# A minibinder for PTS sugar transporter subunit IIA

Our target was PTS sugar transporter subunit IIA from Lactobacillus.

Target sequence: MSNKQSDLFRTKDSLFLTIDIQDAVNKENFFKRIAQKISKMTEIDKKDILQSIKGREELKNTAFYCGLAFPHIILDYPIEPKLIVCKLKNNIKDWQCIDKTMVNTCLILLISKNMTKDNASIKRMTNIFKKFADEKFVSEISKCNSAKEVKEKL

Starting binder: NIRREIRRVIRAAVEYADREIERAAASGSDEAAVSETRILLYFLEYLQRALENLIARLRRRRQ

Predicted structure:
């Protein structure tokens, strides 16, 4: 048995979902498209996803720097926690980071507000977000050309 | 230098989250232990607020 097959199984573990968007989209259409894709992958109601991600974004921009954004989907009922890695081939020209770069990579948080049975997955997410304090790590993420490449570095 | 400021803010948020995790663990057998979800959400809110304050400070200096 190959360690590479074990690595593929770990890459396919329940925490991560990956999405690549090839065509140009604006911020509003990005959220609509991502809500549909996540709904299909998770069987969560698309309306709940869209309402949550837009509601959070309307409070405060989740775009950080180096083209990275961290949108939130926080639901009131139990769900399997997911970290959705999204890579855009074309940056979103109406979605600006603090450093004035335009968003081309998202790590989207999908969690339950009240309770999850999978606290280990939540802890993994916290540890992943801590990595973005490291400038070398951010630089490596910026060089990725697909959501799968980004996920493999997390 | 804005990237350095952002990194400093993220580091402060990480240190806060680590202290909260340590405090929750020190509670011992308390049945009301802090959940990992609450820690994650508070970390993200702390990070967002700290970055917002940084942005406001930088905008004042530019004009």
């Amino acid at each position: 048995m190959s360690n590479k097959q074990s690595d593929l199984f770990r890459t396919k573990d329940s925490l991560f979902l990956t999405i690549d968007i090839q065509d140009a989209v604006n911020k509003e259409n990005f959220f609509k498209r991502i809500a549909q894709k996540i709904s299909k992958m998770t069987e969560i109601d698309k309306k709940d996803i869209l309402q949550s991600i837009k509601g959070r974004e309307e409070l405060k921009n989740t775009a950080f720097y180096c083209g990275l954004a961290f949108p939130h989907i926080i639901l009131d009922y139990p769900i399997e926690p997911k970290l959705i890695v999204c890579k855009l081939k074309n940056n979103i020209k109406d979605w600006q980071c603090i450093d004035k770069t335009m968003v081309n990579t998202c790590l989207i948080l999908l969690i339950s507000k009240n309770m999850t049975k999978d606290n280990a997955s939540i802890k993994r997410m916290t540890n992943i977000f801590k990595k973005f304090a490291d400038e070398k790590f951010v630089s490596e993420i910026s060089k990725c050309n697909s959501a799968k490449e980004v996920k493999e570095k997390l | 230098n804005i990237r350095r400021e952002i990194r400093r803010v993220i580091r402060a948020a990480v240190e806060y989250a680590d202290r909260e995790i340590e405090r929750a663990a020190a509670s011992g057998s308390d049945e009301a232990a802090v959940s990992e979800t609450r820690i994650l959400l508070y970390f993200l809110e702390y990070l967002q607020r700290a970055l917002e304050n940084l942005i406001a400070r930088l905008r004042r200096r530019r004009q």

Every structure and outcome here is a computed prediction, untested by experiment.

## The hydrophobic center

We began with L44V/E52K on the binder's second helix, where Leu44 lay against the target's His72 and Glu52 formed a salt bridge with its Lys60. In terms of predicted binding, this was a move backward, and the starting sequence remained our working design. No reliable complex emerged. Valine may have been too short, or the new lysine may have repelled Lys60.

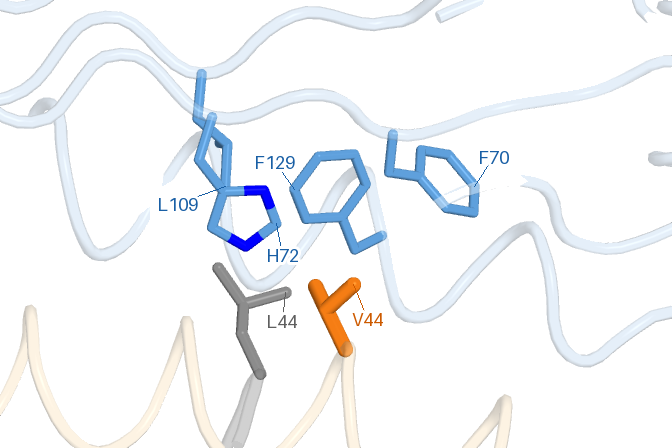
L44V near target Phe70, His72 and Phe129, with the old side chain gray, the new one orange and target residues blue. In every panel, a dashed line is a polar contact in that particular model; only those that persist from model to model count as bonds in the text.

Next came R3T/L40D. Arg3 had no steady partner, while Leu40 sat among the target's Leu109, Ile122, Met125, Thr126 and Phe129. With these substitutions introduced, binding was predicted to weaken. The variant could not be placed with confidence, plausibly because burying aspartate's charge in such oily surroundings is costly.

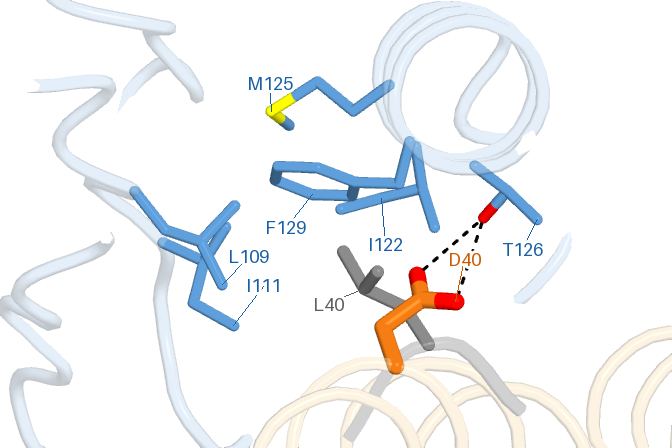
L40D among target Leu109, Ile122, Met125 and Phe129.

In I10M/L44F, the outgoing Ile10 touched the target's Ala133, and Leu44 its His72. This was likely a large improvement, and it became the working design. Met10 added target Phe64 and Phe132 as partners, and Phe44 added Phe70 and Phe129. Both side chains probably filled hydrophobic space that their predecessors could not reach, though we cannot divide the credit.

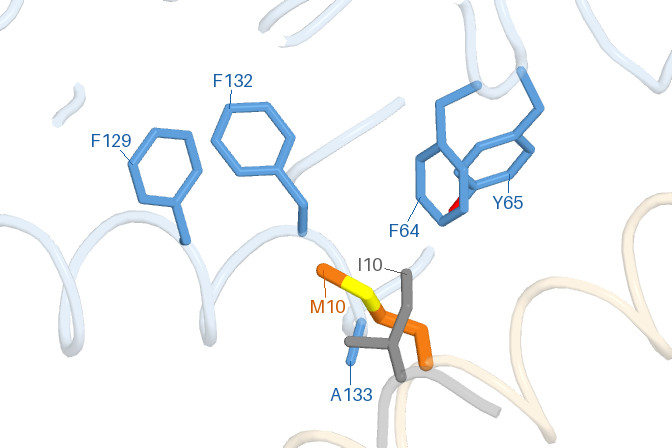
I10M beside target Phe64, Phe132 and Ala133.

## The polar rim

The next step was I6A/E36L. Ile6 rested on the target's Phe64, Tyr65 and Ile98, and Glu36 on its Asn119, Ile122 and Lys123. In this variant, the modelled interaction was greatly weakened. Ala6 had no steady contact, Leu36 kept only Ile122, and binder Phe43 lost target Phe129. Leucine may have suited that partly polar patch poorly, but the substitutions were not separated.

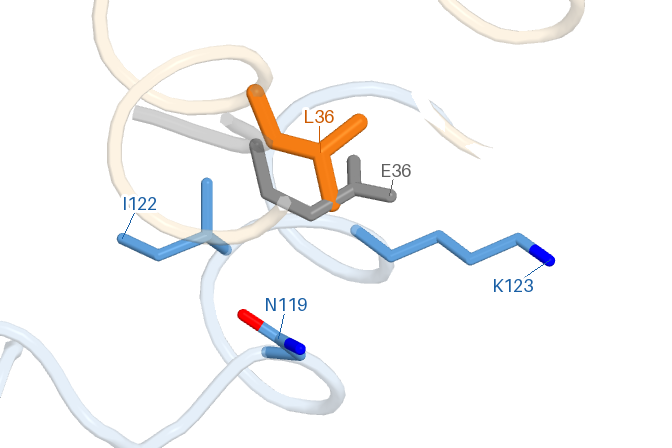
E36L beside target Asn119, Ile122 and Lys123.

Then came R7I/Q48D. Arg7 lay on target Tyr65 and paired with Glu135, while Gln48 hydrogen-bonded to target Arg56 and touched Lys60. For predicted binding, this was an improvement, and both substitutions were carried forward. Ile7 gave up the salt bridge but still touched Tyr65 and Glu135, and Asp48 formed a salt bridge with Arg56. An acid between Arg56 and Lys60 plausibly helped, as may isoleucine's nonpolar packing.

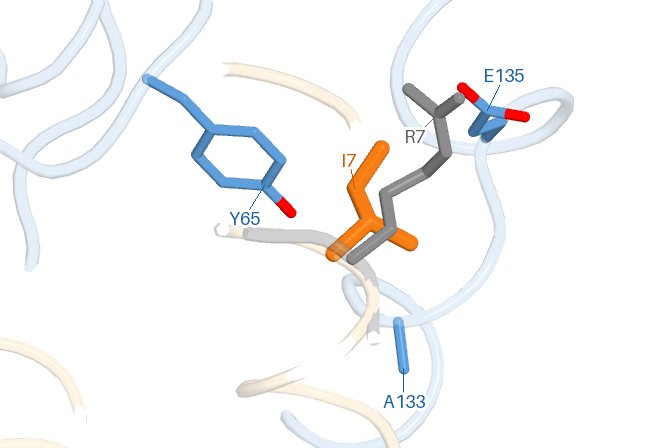
R7I beside target Tyr65, Ala133 and Glu135.

E36Y/F43H replaced Glu36, which now touched target Ile122 and Lys123 near the like-charged Asp118, and Phe43, which leaned on target Phe129. Introducing the pair was expected to weaken binding. Tyr36 gained a backbone hydrogen bond with target Asn119, but His43 only grazed Phe129. The lost aromatic packing may have outweighed the new bond.

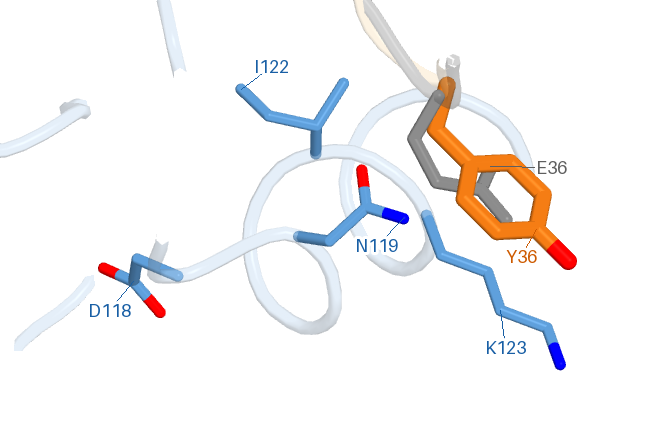
E36Y beside target Asp118, Asn119, Ile122 and Lys123.

## Along the target helix bearing Phe129 and Ala133

With M10H/R11F we returned to the binder's first helix. Met10 nestled against target Phe64, Phe132 and Ala133, and Arg11 just brushed Ala133. This was likely a setback. His10 hydrogen-bonded to target Tyr65 and the backbone of Phe129 but lost Phe64, while Phe11 settled on Ala133. Those bonds perhaps failed to repay the cost of taking a polar ring out of water.

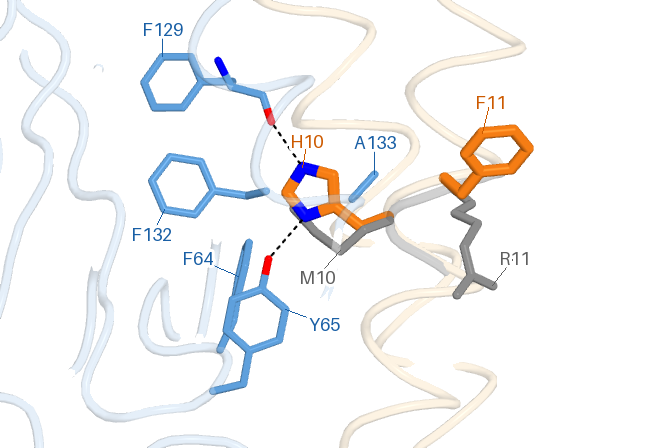
M10H/R11F near target Phe64, Tyr65, Phe129 and Ala133.

Before R3W/L40V, Arg3 had come to touch target Cys66 and pair with Asp99, and Leu40 still occupied its hydrophobic pocket. In the variant, the computed interaction was weakened. Trp3 lay on target Tyr65, Cys66 and Glu135 without the salt bridge, and Val40 reached only Ile122 and Phe129. Either the lost charge pair or an underfilled pocket could explain it.

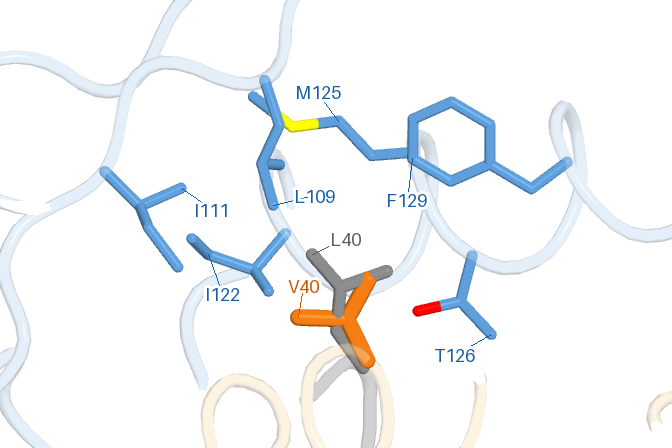
L40V among target Leu109, Ile122, Met125 and Phe129.

## The binder's loop and its flanking helices

A24R/V34P changed a first-helix residue and a loop residue, neither in steady contact with the target. In terms of predicted binding, it was neither a gain nor a loss, so the working design stood. Arg24 and Pro34 found no lasting partners either, which probably explains the indifference.

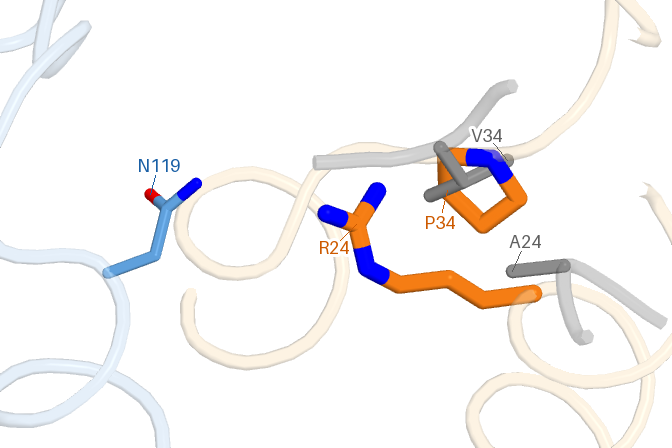
A24R/V34P with target Asn119.

E36K/F44I reversed the charge beside target Asp118, Ile122 and Lys123, and replaced the ring that met its Phe70, His72 and Phe129. With this pair in the binder, binding was predicted to weaken sharply. There was no dependable structure to inspect. Isoleucine may have failed to fill the aromatic pocket, and Lys36 may have been repelled by Lys123.

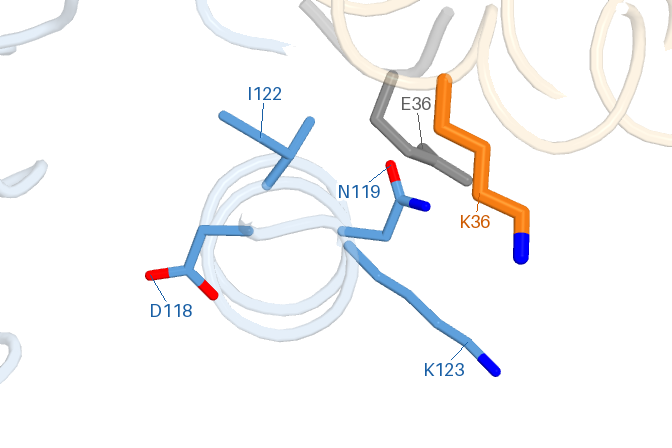
E36K beside target Asp118, Ile122 and Lys123.

E15R/A56E altered a position on each binder helix, both without a regular target partner. It was likely a wash and was not kept. Arg15 and Glu56 also stayed clear of the target, suggesting that charge mattered little at these sites.

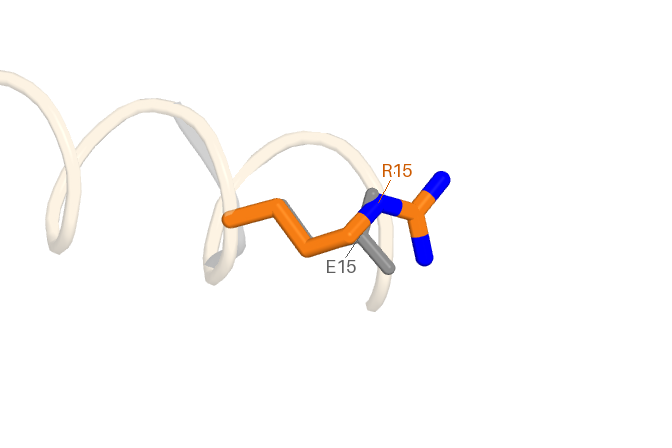
E15R, with no target residue close enough to draw.

In R4Y/S35N, the original Arg4 skimmed target Glu135, and Ser35, in the loop, touched target Thr116. The modelled interaction was preserved in this variant, and the working design stayed as it was. Neither new residue held a contact, so those peripheral touches were probably dispensable.

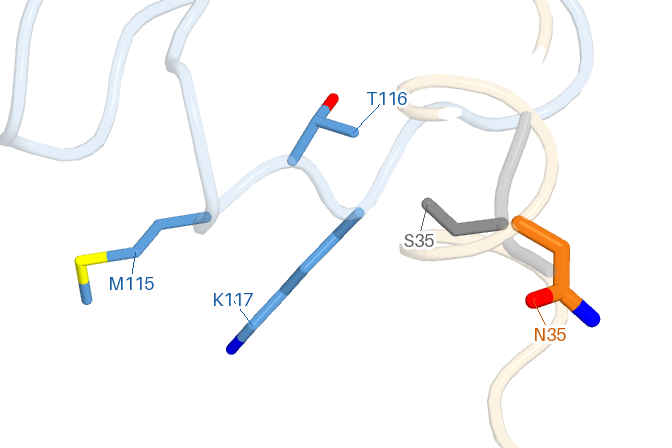
S35N near target Met115, Thr116 and Lys117.

I2V/E36Q trimmed the residue lying on target Ile98 and Asp99, and neutralized the glutamate near its Asp118. Predicted binding neither gained nor lost, and neither substitution was carried forward. Val2 kept the same partners, and Gln36 lay along target Asn119, Ile122 and Lys123. Apparently position 36 could do without its charge when size and polarity were retained.

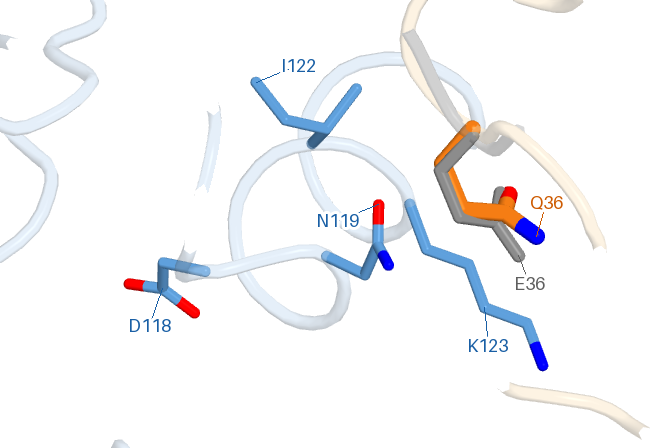
E36Q beside target Asp118, Asn119, Ile122 and Lys123.

## The hydrophobic center and its borders

R11F/T37F put rings at lightly engaged positions: Arg11 grazed target Ala133, and Thr37 skirted its Ile111, Ser112, Lys113, Met115 and Ile122. Once they were introduced, binding was expected to weaken. Yet Phe11 rested on Ala133, and Phe37 pressed against target Ile74, Ile111, Ser112 and Lys113. The contacts did not explain this result, a reminder that extra packing need not help.

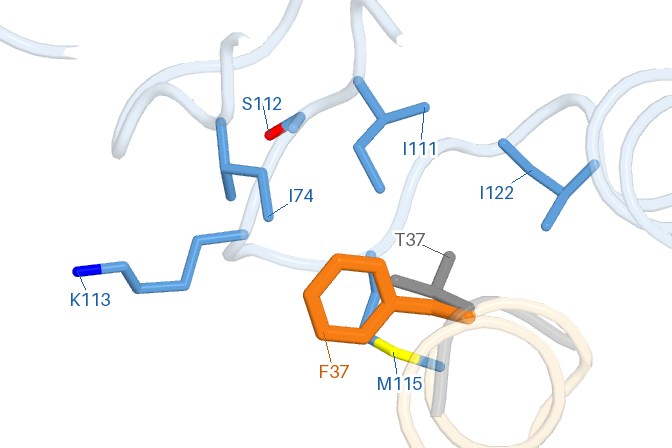
T37F beside target Ile74, Ile111, Ser112 and Lys113.

R11A/F43Y shortened that same arginine by target Ala133 and added a hydroxyl to the ring lying on target Phe129. The pair was likely a setback. Ala11 still brushed Ala133, while Tyr43 kept Phe129 and hydrogen-bonded to its backbone. Burying the hydroxyl may have cost more than the bond returned, or Arg11 may have mattered more than its light contact suggested.

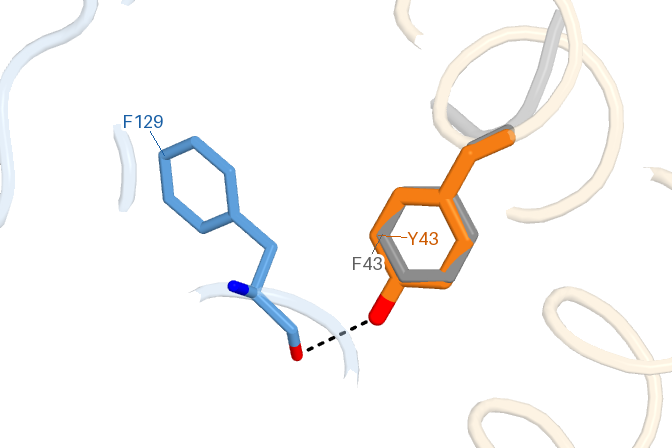
F43Y against target Phe129.

E36T/F44A shrank both the glutamate on target Ile122 and Lys123 and the phenylalanine among its Phe70, His72 and Phe129. In this variant, the predicted interaction was much weakened. Thr36 kept only Ile122, Ala44 scarcely reached His72, and binder Leu40 lost target Thr126 and Phe129. Removing the ring plausibly left a cavity and loosened the neighboring packing, though threonine may have contributed.

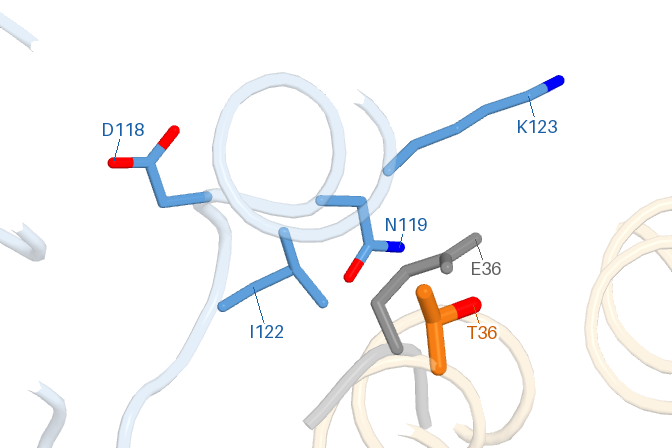
E36T beside target Asn119, Ile122 and Lys123.

I6L/T37D changed Ile6, on target Tyr65 and Ile98, and Thr37, loosely beside target Ile111 and its neighbors. In terms of computed binding, this was a long way backward. Leu6 kept its partners, but Asp37 hovered by the target stretch from Met115 to Asn119, and binder Phe44 and Ile55 lost target Phe70 and Ile98, respectively. Another acid near the target's Asp118 may have unsettled the binder's second helix.

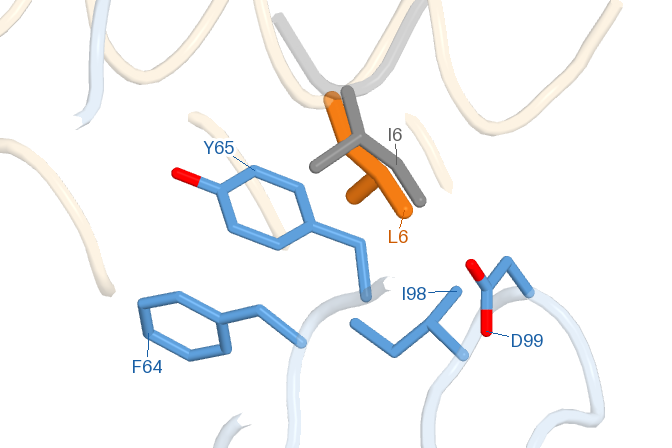
I6L beside target Phe64, Tyr65 and Ile98.

I2R/M10R placed arginines where Ile2 touched target Ile98 and Asp99, and where Met10 met its Phe64, Phe132 and Ala133. With both introduced, binding was predicted to fall steeply. No trustworthy bound arrangement was found. The likeliest reason was a charge forced into the hydrophobic site around position 10.

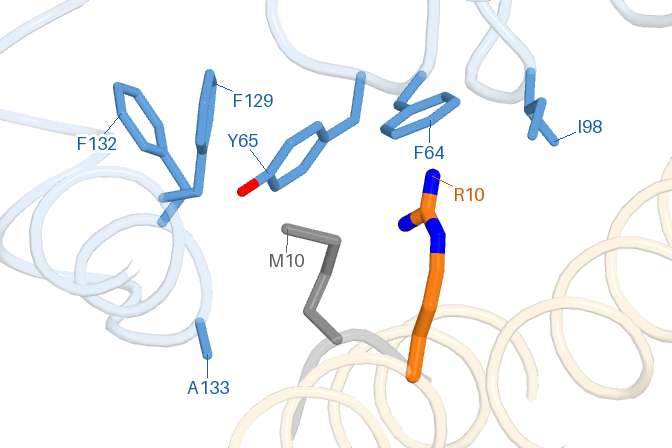
M10R laid onto the earlier design's pose, near target Phe64, Phe132 and Ala133.

In I6A/I21E, the outgoing Ile6 lay on target Tyr65 and Ile98, while Ile21 had no steady partner. This was likely an improvement, and it became the working design. Ala6 kept Tyr65, and Glu21 formed a salt bridge with target Lys130, joining binder Asp18. That pairing may have helped, though it was never tried alone. Since I6A had also appeared in a much poorer variant, its accompanying substitution or the surrounding sequence apparently mattered.

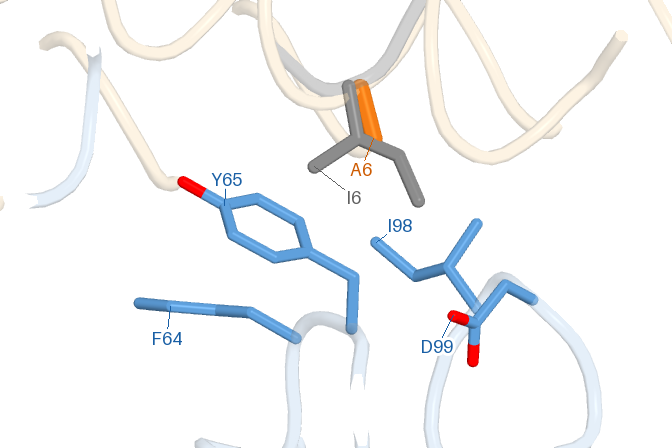
I6A beside target Phe64, Tyr65 and Ile98.

## What this target wants from a binder

The best design overall carried I6A/R7I/I10M/I21E/L44F/Q48D and was predicted to bind far better than the start.

Final binder: NIRREAIRVMRAAVEYADREEERAAASGSDEAAVSETRILLYFFEYLDRALENLIARLRRRRQ

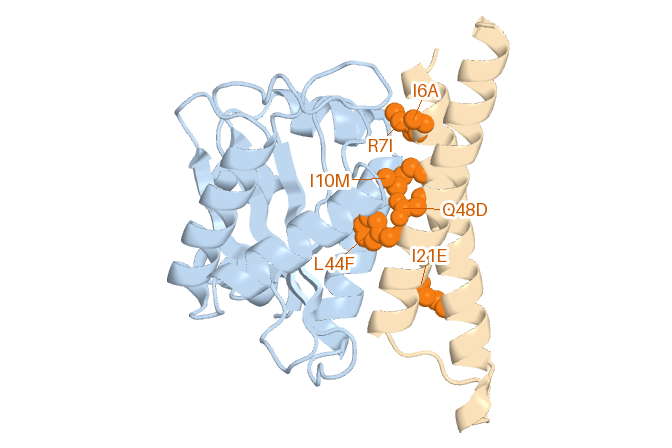
The final complex, with the target pale blue, the binder pale orange and side chains that differ from the start as orange spheres.

The predictions favored a well-filled hydrophobic center. That meant methionine at binder position 10 against target Phe64 and Phe132, leucine at 40 in the pocket around target Leu109 and Met125, and phenylalanines at 43 and 44 on target Phe129, with Phe44 also reaching Phe70 and His72. Nearby, binder Ala6 and Ile7 covered target Tyr65, while binder Leu47, Leu51 and Ile55, never varied, covered target Phe64 and Ile98.

Around that center, the predictions favored complementary charges: binder Asp18 and Glu21 for target Lys130, Asp48 for target Arg56, Glu52 for target Lys60, and Arg3 for target Asp99. Position 36 accepted glutamate or glutamine, and positions 4, 15, 24, 34, 35 and 56 tolerated what was tried.

Because substitutions came in pairs, the cautions remain inferences. The predictions disfavored polar or charged groups at binder positions 10, 40 and 43, smaller side chains at 40 and 44, an acid or a bulky ring at 37, and replacing Arg11, which ended up hydrogen-bonded to the backbone of target Ala133. Above all, they favored keeping the center snug and nonpolar, with salt bridges at its edges.